Nanobody design against a bacterial GIY-YIG nuclease family protein

The target is a bacterial protein of the GIY-YIG nuclease family, or possibly one domain of it. The site takes in a strand and its adjoining loops, along with helices toward the C-terminus.

Target sequence: MYYVYILQSKKNQSLYIGYTTDIEKRLTEHNSGKSQATRPFRPYELIYYEAFVNMKDAKSREEYLKSGWGRRTINKMLKNYFL

Starting nanobody: QVQLVESGGGLVQAGGSLRLSCAVSGRIFSNYVIGWFRQAPGKEREFVAGIGWSTGYTYVADSAKGRFTISRDNAKNSVYLQMDSLKPEDTALYYCAALVFLIDDDGELDFEPDYWGQGTQVTVSS

A model of the two together, with the target as the first chain:
């Protein structure tokens, strides 16, 4: 399975959107400081993920969620979490 | 629905101070930053400073560091930009905005504001 996931920083509430085949391992890597991109704003909480059978579908979804329309979709999907 | 109303702009001498206020109403999501942008005549809008709605984490652009301070009063649902040591080049229309920061793969913060106020004019005379 191919996963697209959303992390939220507990430090500054910013979002990180990523792609992985192993969510638990990737979350541990982010929170242990192994990713330069996410290191400054640790710790992160996993707030959403989606699973795909096809890798290209997962990558297309990741690209969409990073877009301006994707950000609006995230606010709609997680409305109650962000309230 | 989020509404943002700026106030506190005006005419001030170089070296002076102003405090801008942004009154925030409506349902603000916890992932939002409330920020200040400015637009000088003939220039594009640029980010000045922002504060995380839920975390209180502050962001200050290099051009404003050491001179501008951003703060939030939770009881009043307001965000303030204290501007000290003002220069003529700070003259601009200042907008309050609500936005979400994404962390990109290079570690930079990417954003697109979702809501804008109408702006408040700041004019710094020499």
């Amino acid at each position: 399975m191919y996963y697209v996931y959303i992390l939220q920083s507990k430090k500054n509430q910013s979002l990180y959107i990523g792609y992985t085949t192993d969510i638990e391992k990737r979350l541990t890597e982010h929170n242990s400081g192994k990713s330069q991109a996410t290191r400054p704003f640790r710790p992160y909480e996993l707030i959403y993920y989606e699973a795909f059978v096809n890798m290209k579908d997962a990558k297309s979804r990741e690209e969409y969620l990073k877009s301006g329309w994707g950000r609006r979709t995230i606010n709609k999907m997680l409305k109650n979490y962000f309230l | 629905q989020v509404q943002l109303v700026e106030s506190g702009g005006g005419l001030v001498q170089a070296g002076g101070s102003l405090r801008l206020s942004c009154a925030v109403s409506g349902r603000i999501f916890s992932n939002y930053v409330i920020g200040w942008f400015r637009q000088a005549p003939g220039k594009e809008r640029e980010f000045v400073a922002g504060i995380g709605w839920s975390t209180g984490y502050t962001y200050v652009a290099d051009s404003a560091k050491g001179r501008f301070t951003i703060s939030r009063d939770n009881a009043k649902n307001s965000v303030y930009l204290q501007m000290d040591s003002l220069k003529p080049e700070d003259t601009a229309l200042y907008y309050c905005a609500a936005l979400v920061f994404l962390i990109d793969d290079d570690g930079e913060l990417d954003f697109e504001p979702d809501y804008w106020g109408q702006g408040t004019q700041v004019t710094v005379s020499s």

Numbering is sequential along each chain and follows no antibody scheme. Every structure here, and every gain, loss or tie, is a computed estimate rather than a measurement.

At the start, the binder's CDR1 lies against the target's N75, K79, F82 and L83, and CDR2 covers target residues K11 to Q13. CDR3 forms backbone hydrogen bonds with the target's L15 and salt bridges with its K66 and R71. All swaps are in the binder, and each candidate is compared with the parent sequence, the best design so far.

V100T, in CDR3, comes out level with the parent sequence in the prediction. Valine rests against the target's L15, whereas the similarly shaped but polar threonine only grazes R71 and N75. Losing that hydrophobic contact has no evident cost, and valine stays.

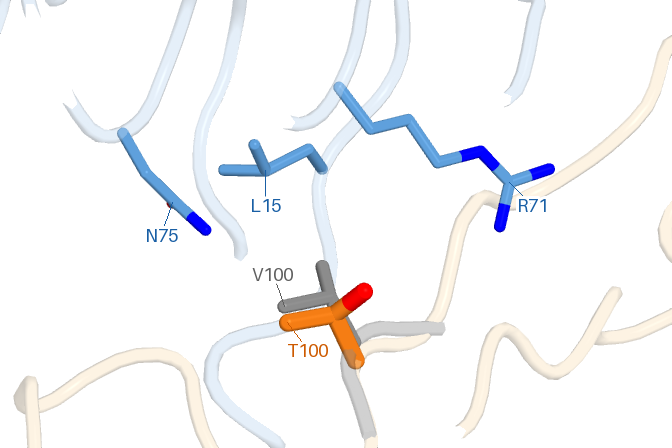
V100T beside target L15, R71 and N75, with the old side chain gray, the new one orange and target residues blue. Each close-up shows one of several predicted models, with close polar atoms joined by dashes; the description keeps to bonds found in a majority of the models.

G52S and T55V in CDR2, with D104T in CDR3, come out ahead in the prediction. V55 keeps contact with the target's N12 and Q13 but gives up threonine's hydrogen bond to Q13 and its contact with K11. Positions 52 and 104 hardly reach the target before or after, and the binder's N31 loses its hydrogen bond to target N75. These contacts do not explain the gain, and no single swap can be credited. All three enter the parent sequence.

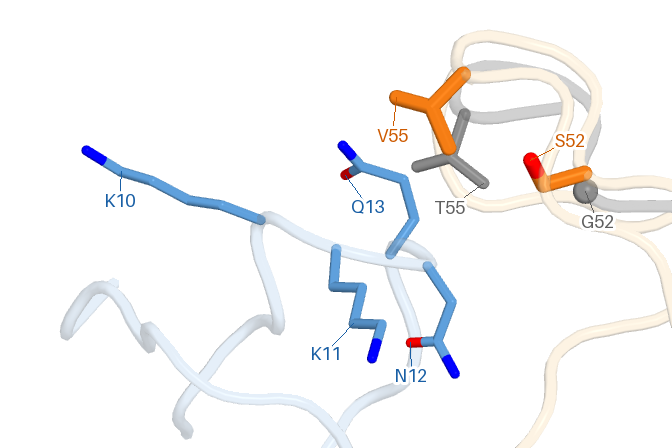
T55V and G52S with target K10, K11, N12 and Q13.

F29Y in CDR1 with S52D in CDR2 falls far behind in the prediction. Tyrosine keeps phenylalanine's contacts with the target's N75, F82 and L83 but loses K79, while D52 moves against Q13. Either the added hydroxyl or a new charge at the interface could be responsible.

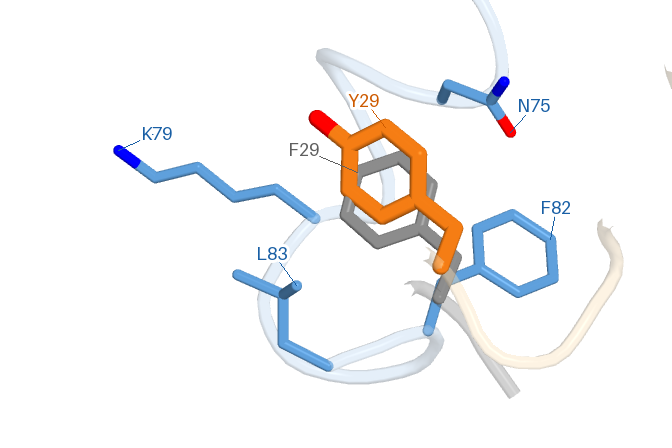
F29Y with target N75, K79, F82 and L83.

The candidate pairing F29L with V55T lands well behind the parent sequence. Leucine reaches the target's N75 and F82 but not K79 or L83. The restored T55 hydrogen-bonds to the backbone of target K11 and loses contact with N12. The new bond brings no net benefit, though the two swaps cannot be separated.

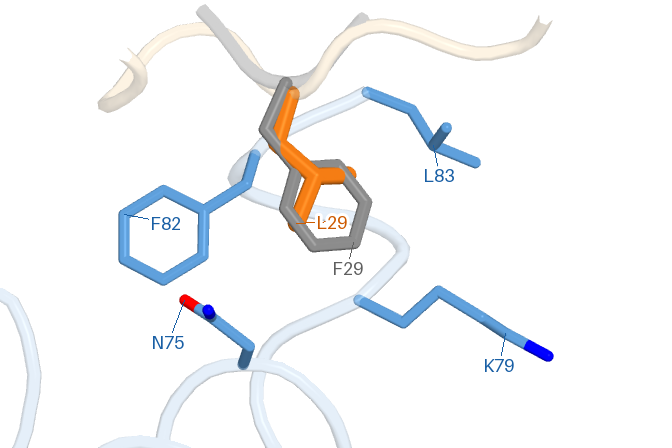
F29L with target N75, K79, F82 and L83.

D114E, in CDR3, comes out behind. Aspartate hydrogen-bonds to the target's N75, while the longer glutamate only brushes N75 and R72. The charge is unchanged, so the extra length may fit poorly in this parent sequence.

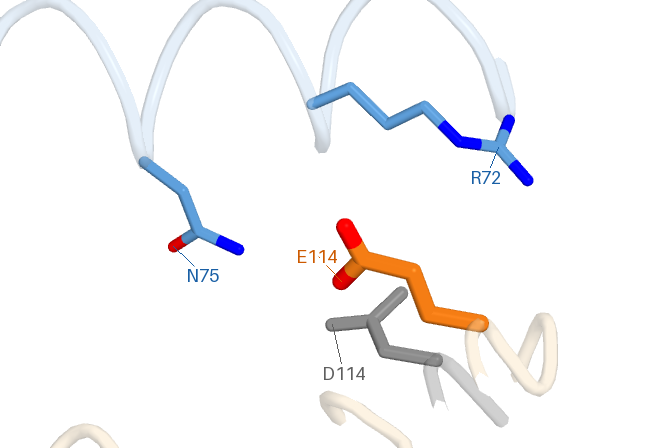
D114E with target R72 and N75.

With F29G, the prediction is essentially unchanged. Removing the ring leaves only faint contact with the target's F82 and L83, while the binder's N31 and Y32 engage target N75. Those neighbors may compensate. The ring thus appears dispensable, which cautions against blaming position 29 alone for the earlier losses. F29 is retained.

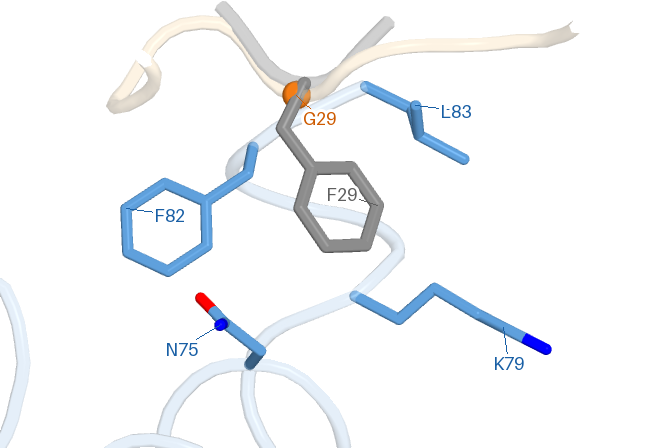
F29G with target N75, K79, F82 and L83.

F101V, in CDR3, puts the candidate ahead in the prediction. The backbone hydrogen bond to the target's L15 persists, and valine adds a contact with S14 that phenylalanine lacked. Beta-branched residues favor an extended backbone, which may suit this pairing with the target strand. The target's N75 also trades a hydrogen bond with binder D114 for one with binder N31. V101 is carried forward.

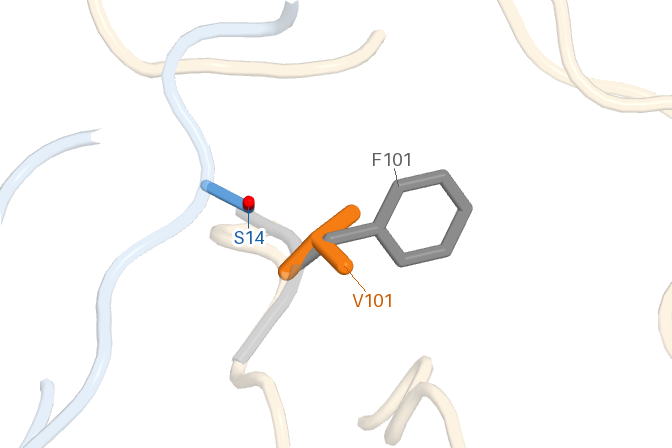
F101V with target S14.

V100T, now next to V101, again comes out even. This time threonine keeps valine's contact with the target's L15, meets R71 and hydrogen-bonds to N75. The binder's R27 also sits near target K79, a like charge that might offset the gain. The parent sequence keeps valine.

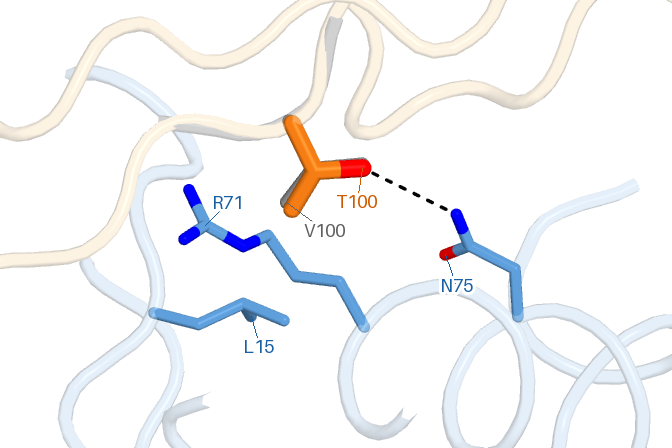
V100T with target L15, R71 and N75.

Y57L and Y59M in CDR2, together with T104E in CDR3, leave the candidate far behind. Y57 lies against the target's K11 and N12, which leucine scarcely reaches, and methionine cannot replace Y59's hydrogen bond to N12. The binder's V55 loses its contacts too, while position 104 remains marginal. A loosened CDR2 is a plausible cause, though no swap is isolated.

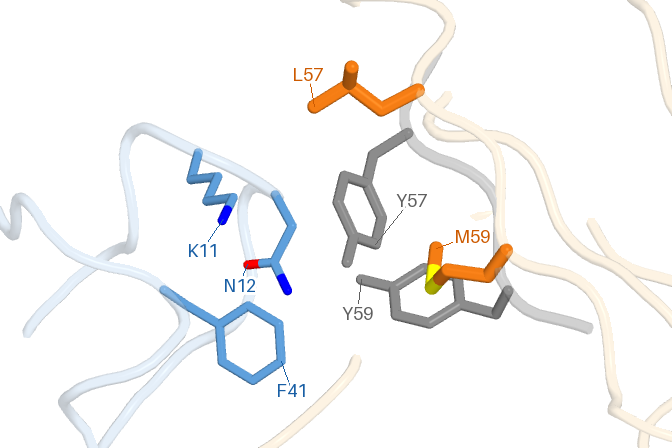
Y57L and Y59M with target K11, N12 and F41.

A large drop in the prediction follows F29V and Y32F in CDR1 with I103F in CDR3. V29 retains only the target's F82, and position 32 stays at the fringe of N75. F103 keeps isoleucine's contacts with target S14, Y16, F41 and Y44 and spreads onto L15 and A37. The ring may crowd this pocket, but the CDR1 swaps could also be at fault.

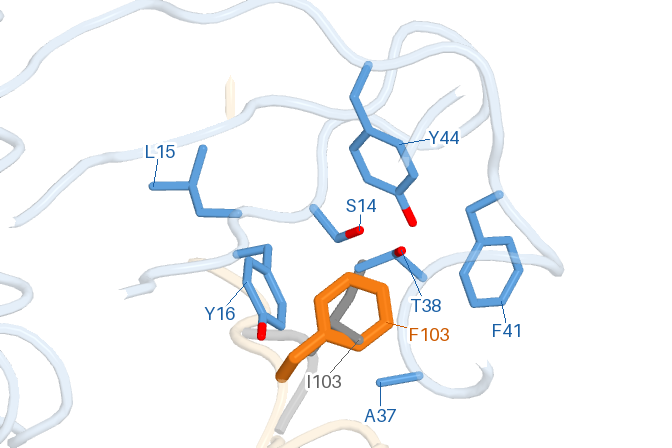
I103F with target S14, L15, Y16, A37, T38, F41 and Y44.

F29I combined with L102S in CDR3 comes out behind. I29 holds the target's N75 and F82 but loses K79 and L83. L102 fills the space among target L15, I17, K66 and R71, whereas serine makes only slight contact with L15. The binder's I103 also loses target F41. Emptying that hydrophobic space is a likely contributor.

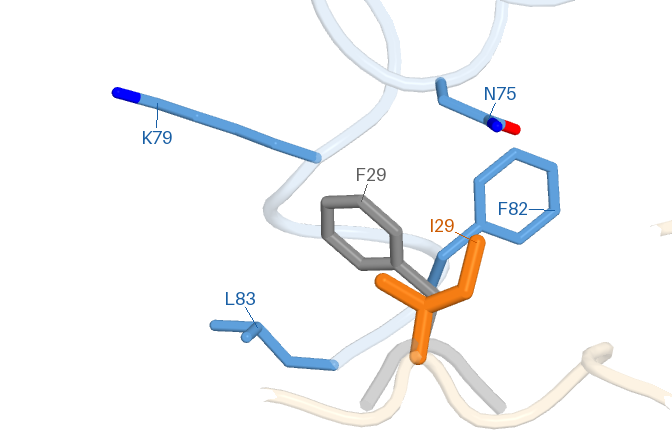
F29I with target N75, K79, F82 and L83.

L102T on its own also trails the parent sequence. Threonine only skims the target's L15, I17 and R71, and binder I103 again loses target F41. With serine, this suggests that a short polar residue cannot replace leucine against the hydrophobic strand residues and the aliphatic stems of K66 and R71.

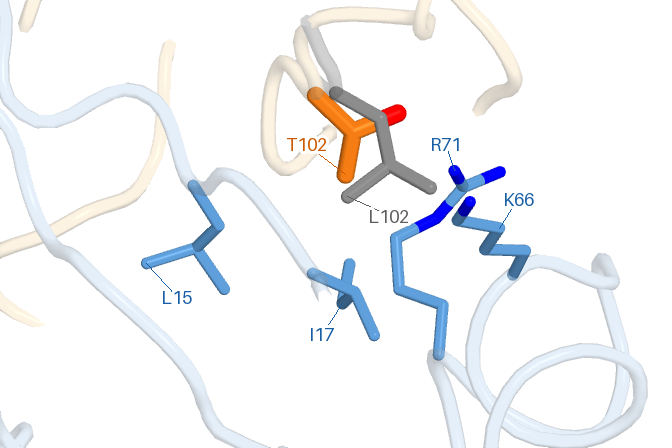
L102T with target L15, I17, K66 and R71.

Y57K sends the candidate far behind in the prediction. Lysine still touches the target's N12 but loses K11, and binder V55 slips off N12. It replaces a broad, flat ring with a flexible chain and brings a positive charge near target K11, and both changes may hurt.

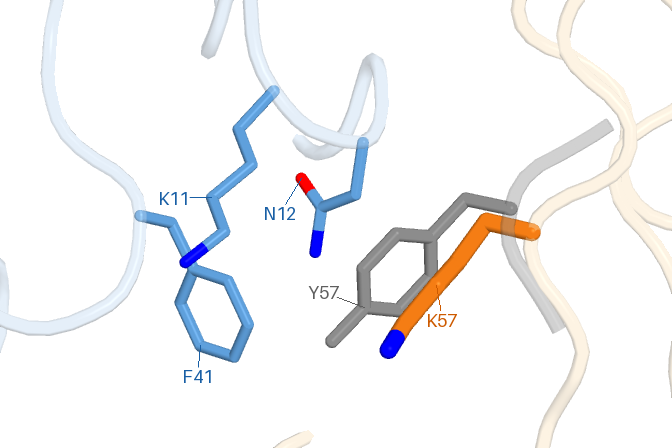
Y57K with target K11, N12 and F41.

Together, V100T and D114E come out ahead in the prediction. T100 keeps the target's L15 and adds contact with R71 and a hydrogen bond to N75. E114 lies against target R72 and also bonds to N75, both of which aspartate hardly reaches in this parent sequence. The backbone of binder D110 gains a hydrogen bond to target R71. V100T alone was level and D114E was behind before F101V, so the benefit seems to depend on context, perhaps through a shared polar network on the helix. Both swaps are kept.

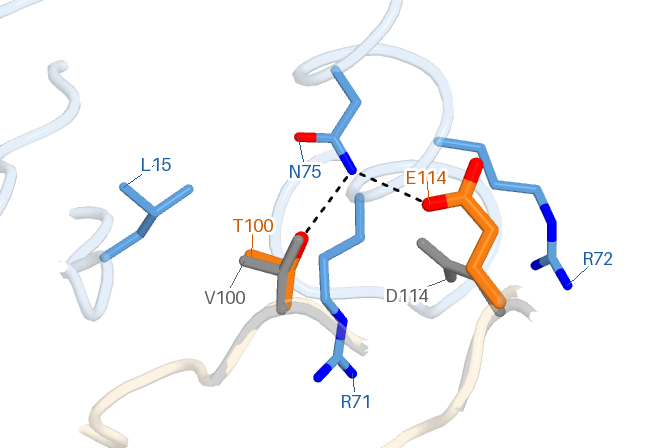
V100T and D114E with target L15, R71, R72 and N75.

The CDR3 swaps T100L, L102P and E112Q finish far behind. L100 loses the hydrogen bond to the target's N75 and shifts toward R72, while Q112 gives up a salt bridge with R71. Proline leaves leucine's pocket and takes over backbone bonding to target L15, which binder V101 and I103 both lose. This suggests disrupted strand pairing, though the lost polar contacts may matter too.

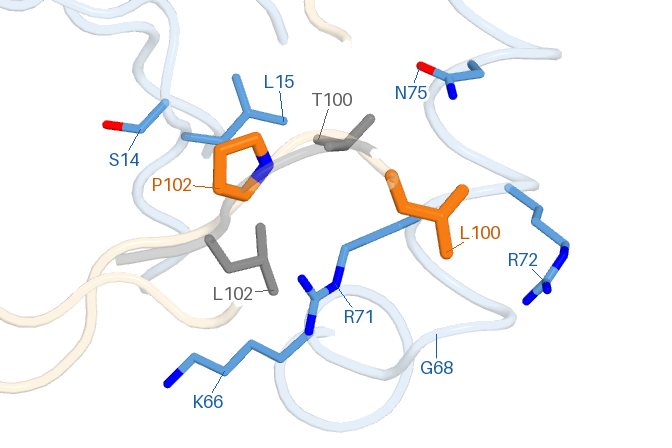
L102P and T100L with target S14, L15, K66, G68, R71, R72 and N75.

I103T comes out behind the parent sequence. Threonine preserves the backbone bond to the target's L15 and the contact with Y16, and it hydrogen-bonds to S14, but it no longer reaches F41 or Y44. The polar bond apparently cannot repay the lost hydrophobic contact with those rings.

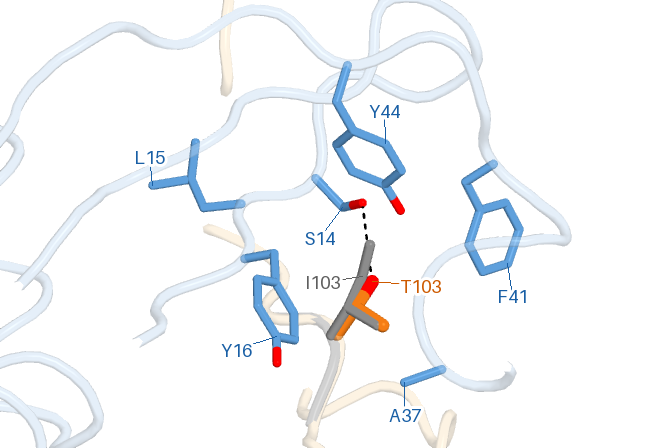
I103T with target S14, L15, Y16, A37, F41 and Y44.

Y59R in CDR2, with P113S and E114Y in CDR3, makes little difference to the prediction. R59 drops the hydrogen bond to the target's N12, and position 113 stays peripheral. Y114 keeps contact with target R72 but loses the bond to N75, while binder T100 gains one to R71. The lost bonds seem replaceable in this combination, and the parent sequence stands.

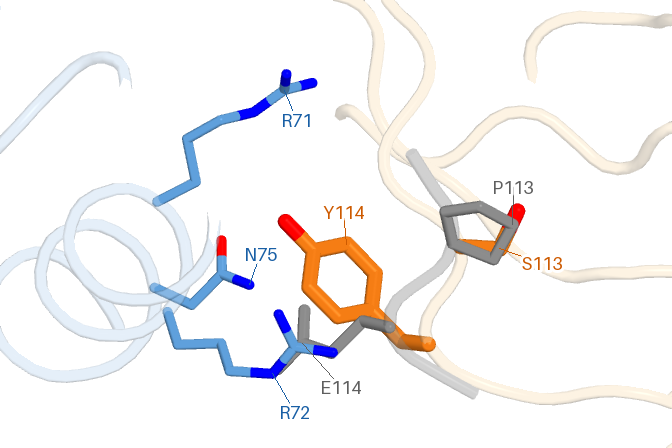
E114Y and P113S with target R71, R72 and N75.

The prediction places N31I in CDR1 with S52H in CDR2 behind. Isoleucine trades the hydrogen bond to the target's N75 for contacts with Q8, Q13 and L15, keeping F82. Histidine presses against target Q13, which serine only approaches, and binder V55 and Y59 lose their interactions with N12. Added bulk may displace CDR2, although either swap could explain the loss.

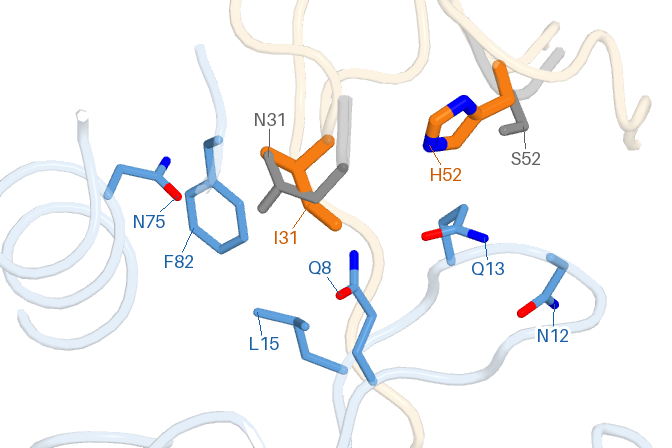
N31I and S52H with target Q8, N12, Q13, L15, N75 and F82.

Y57F ties with the parent sequence. Phenylalanine makes the same contacts as tyrosine with the target's K11, N12 and F41. Set beside the lysine and leucine candidates, this suggests that the ring matters and the hydroxyl does not. Tyrosine stays.

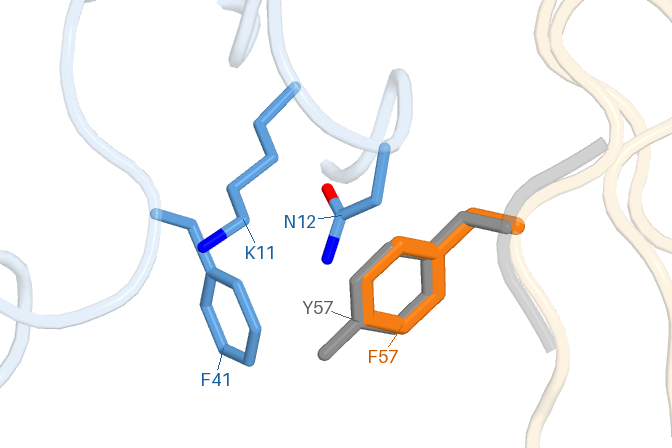
Y57F with target K11, N12 and F41.

The best design overall carries G52S, T55V, V100T, F101V, D104T and D114E. It comes out far ahead of the start in the prediction, and its interface is modelled with confidence.

Final nanobody: QVQLVESGGGLVQAGGSLRLSCAVSGRIFSNYVIGWFRQAPGKEREFVAGISWSVGYTYVADSAKGRFTISRDNAKNSVYLQMDSLKPEDTALYYCAALTVLITDDGELDFEPEYWGQGTQVTVSS

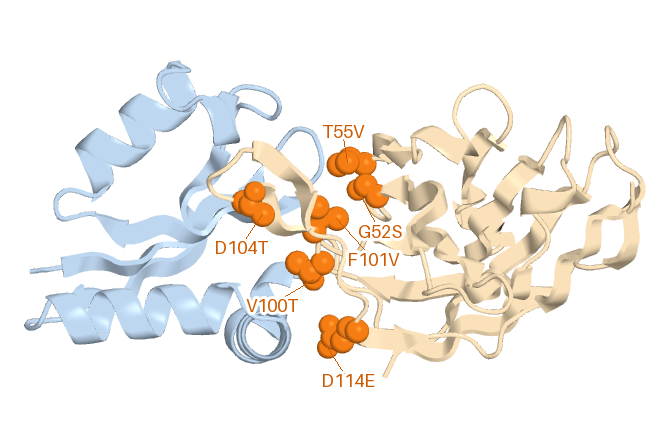
The whole final complex, with the target pale blue, the binder pale orange and side chains that differ from the start as orange spheres.

Against this target, the predictions favor a CDR3 that pairs its backbone with the target's L15 through binder positions 101 and 103. They prefer valine to phenylalanine at 101, leucine at 102 against target L15 and I17, and isoleucine at 103 against target Y16, F41 and Y44. Toward the helices, they favor T100 and E114 together, bonded to target N75, in a design that keeps the acidic D105, D110 and E112 facing target K66 and R71. In CDR2 they favor an aromatic ring at 57, with S52 and V55 supported only as part of a group with T104. In CDR1, F29 covers the target's C-terminal residues, but glycine does about as well.

The predictions disfavor short polar residues at 102 or 103 and lysine at 57. Proline at 102, phenylalanine at 103, and aspartate or histidine at 52 also warrant caution, though each fell behind only in company with other swaps.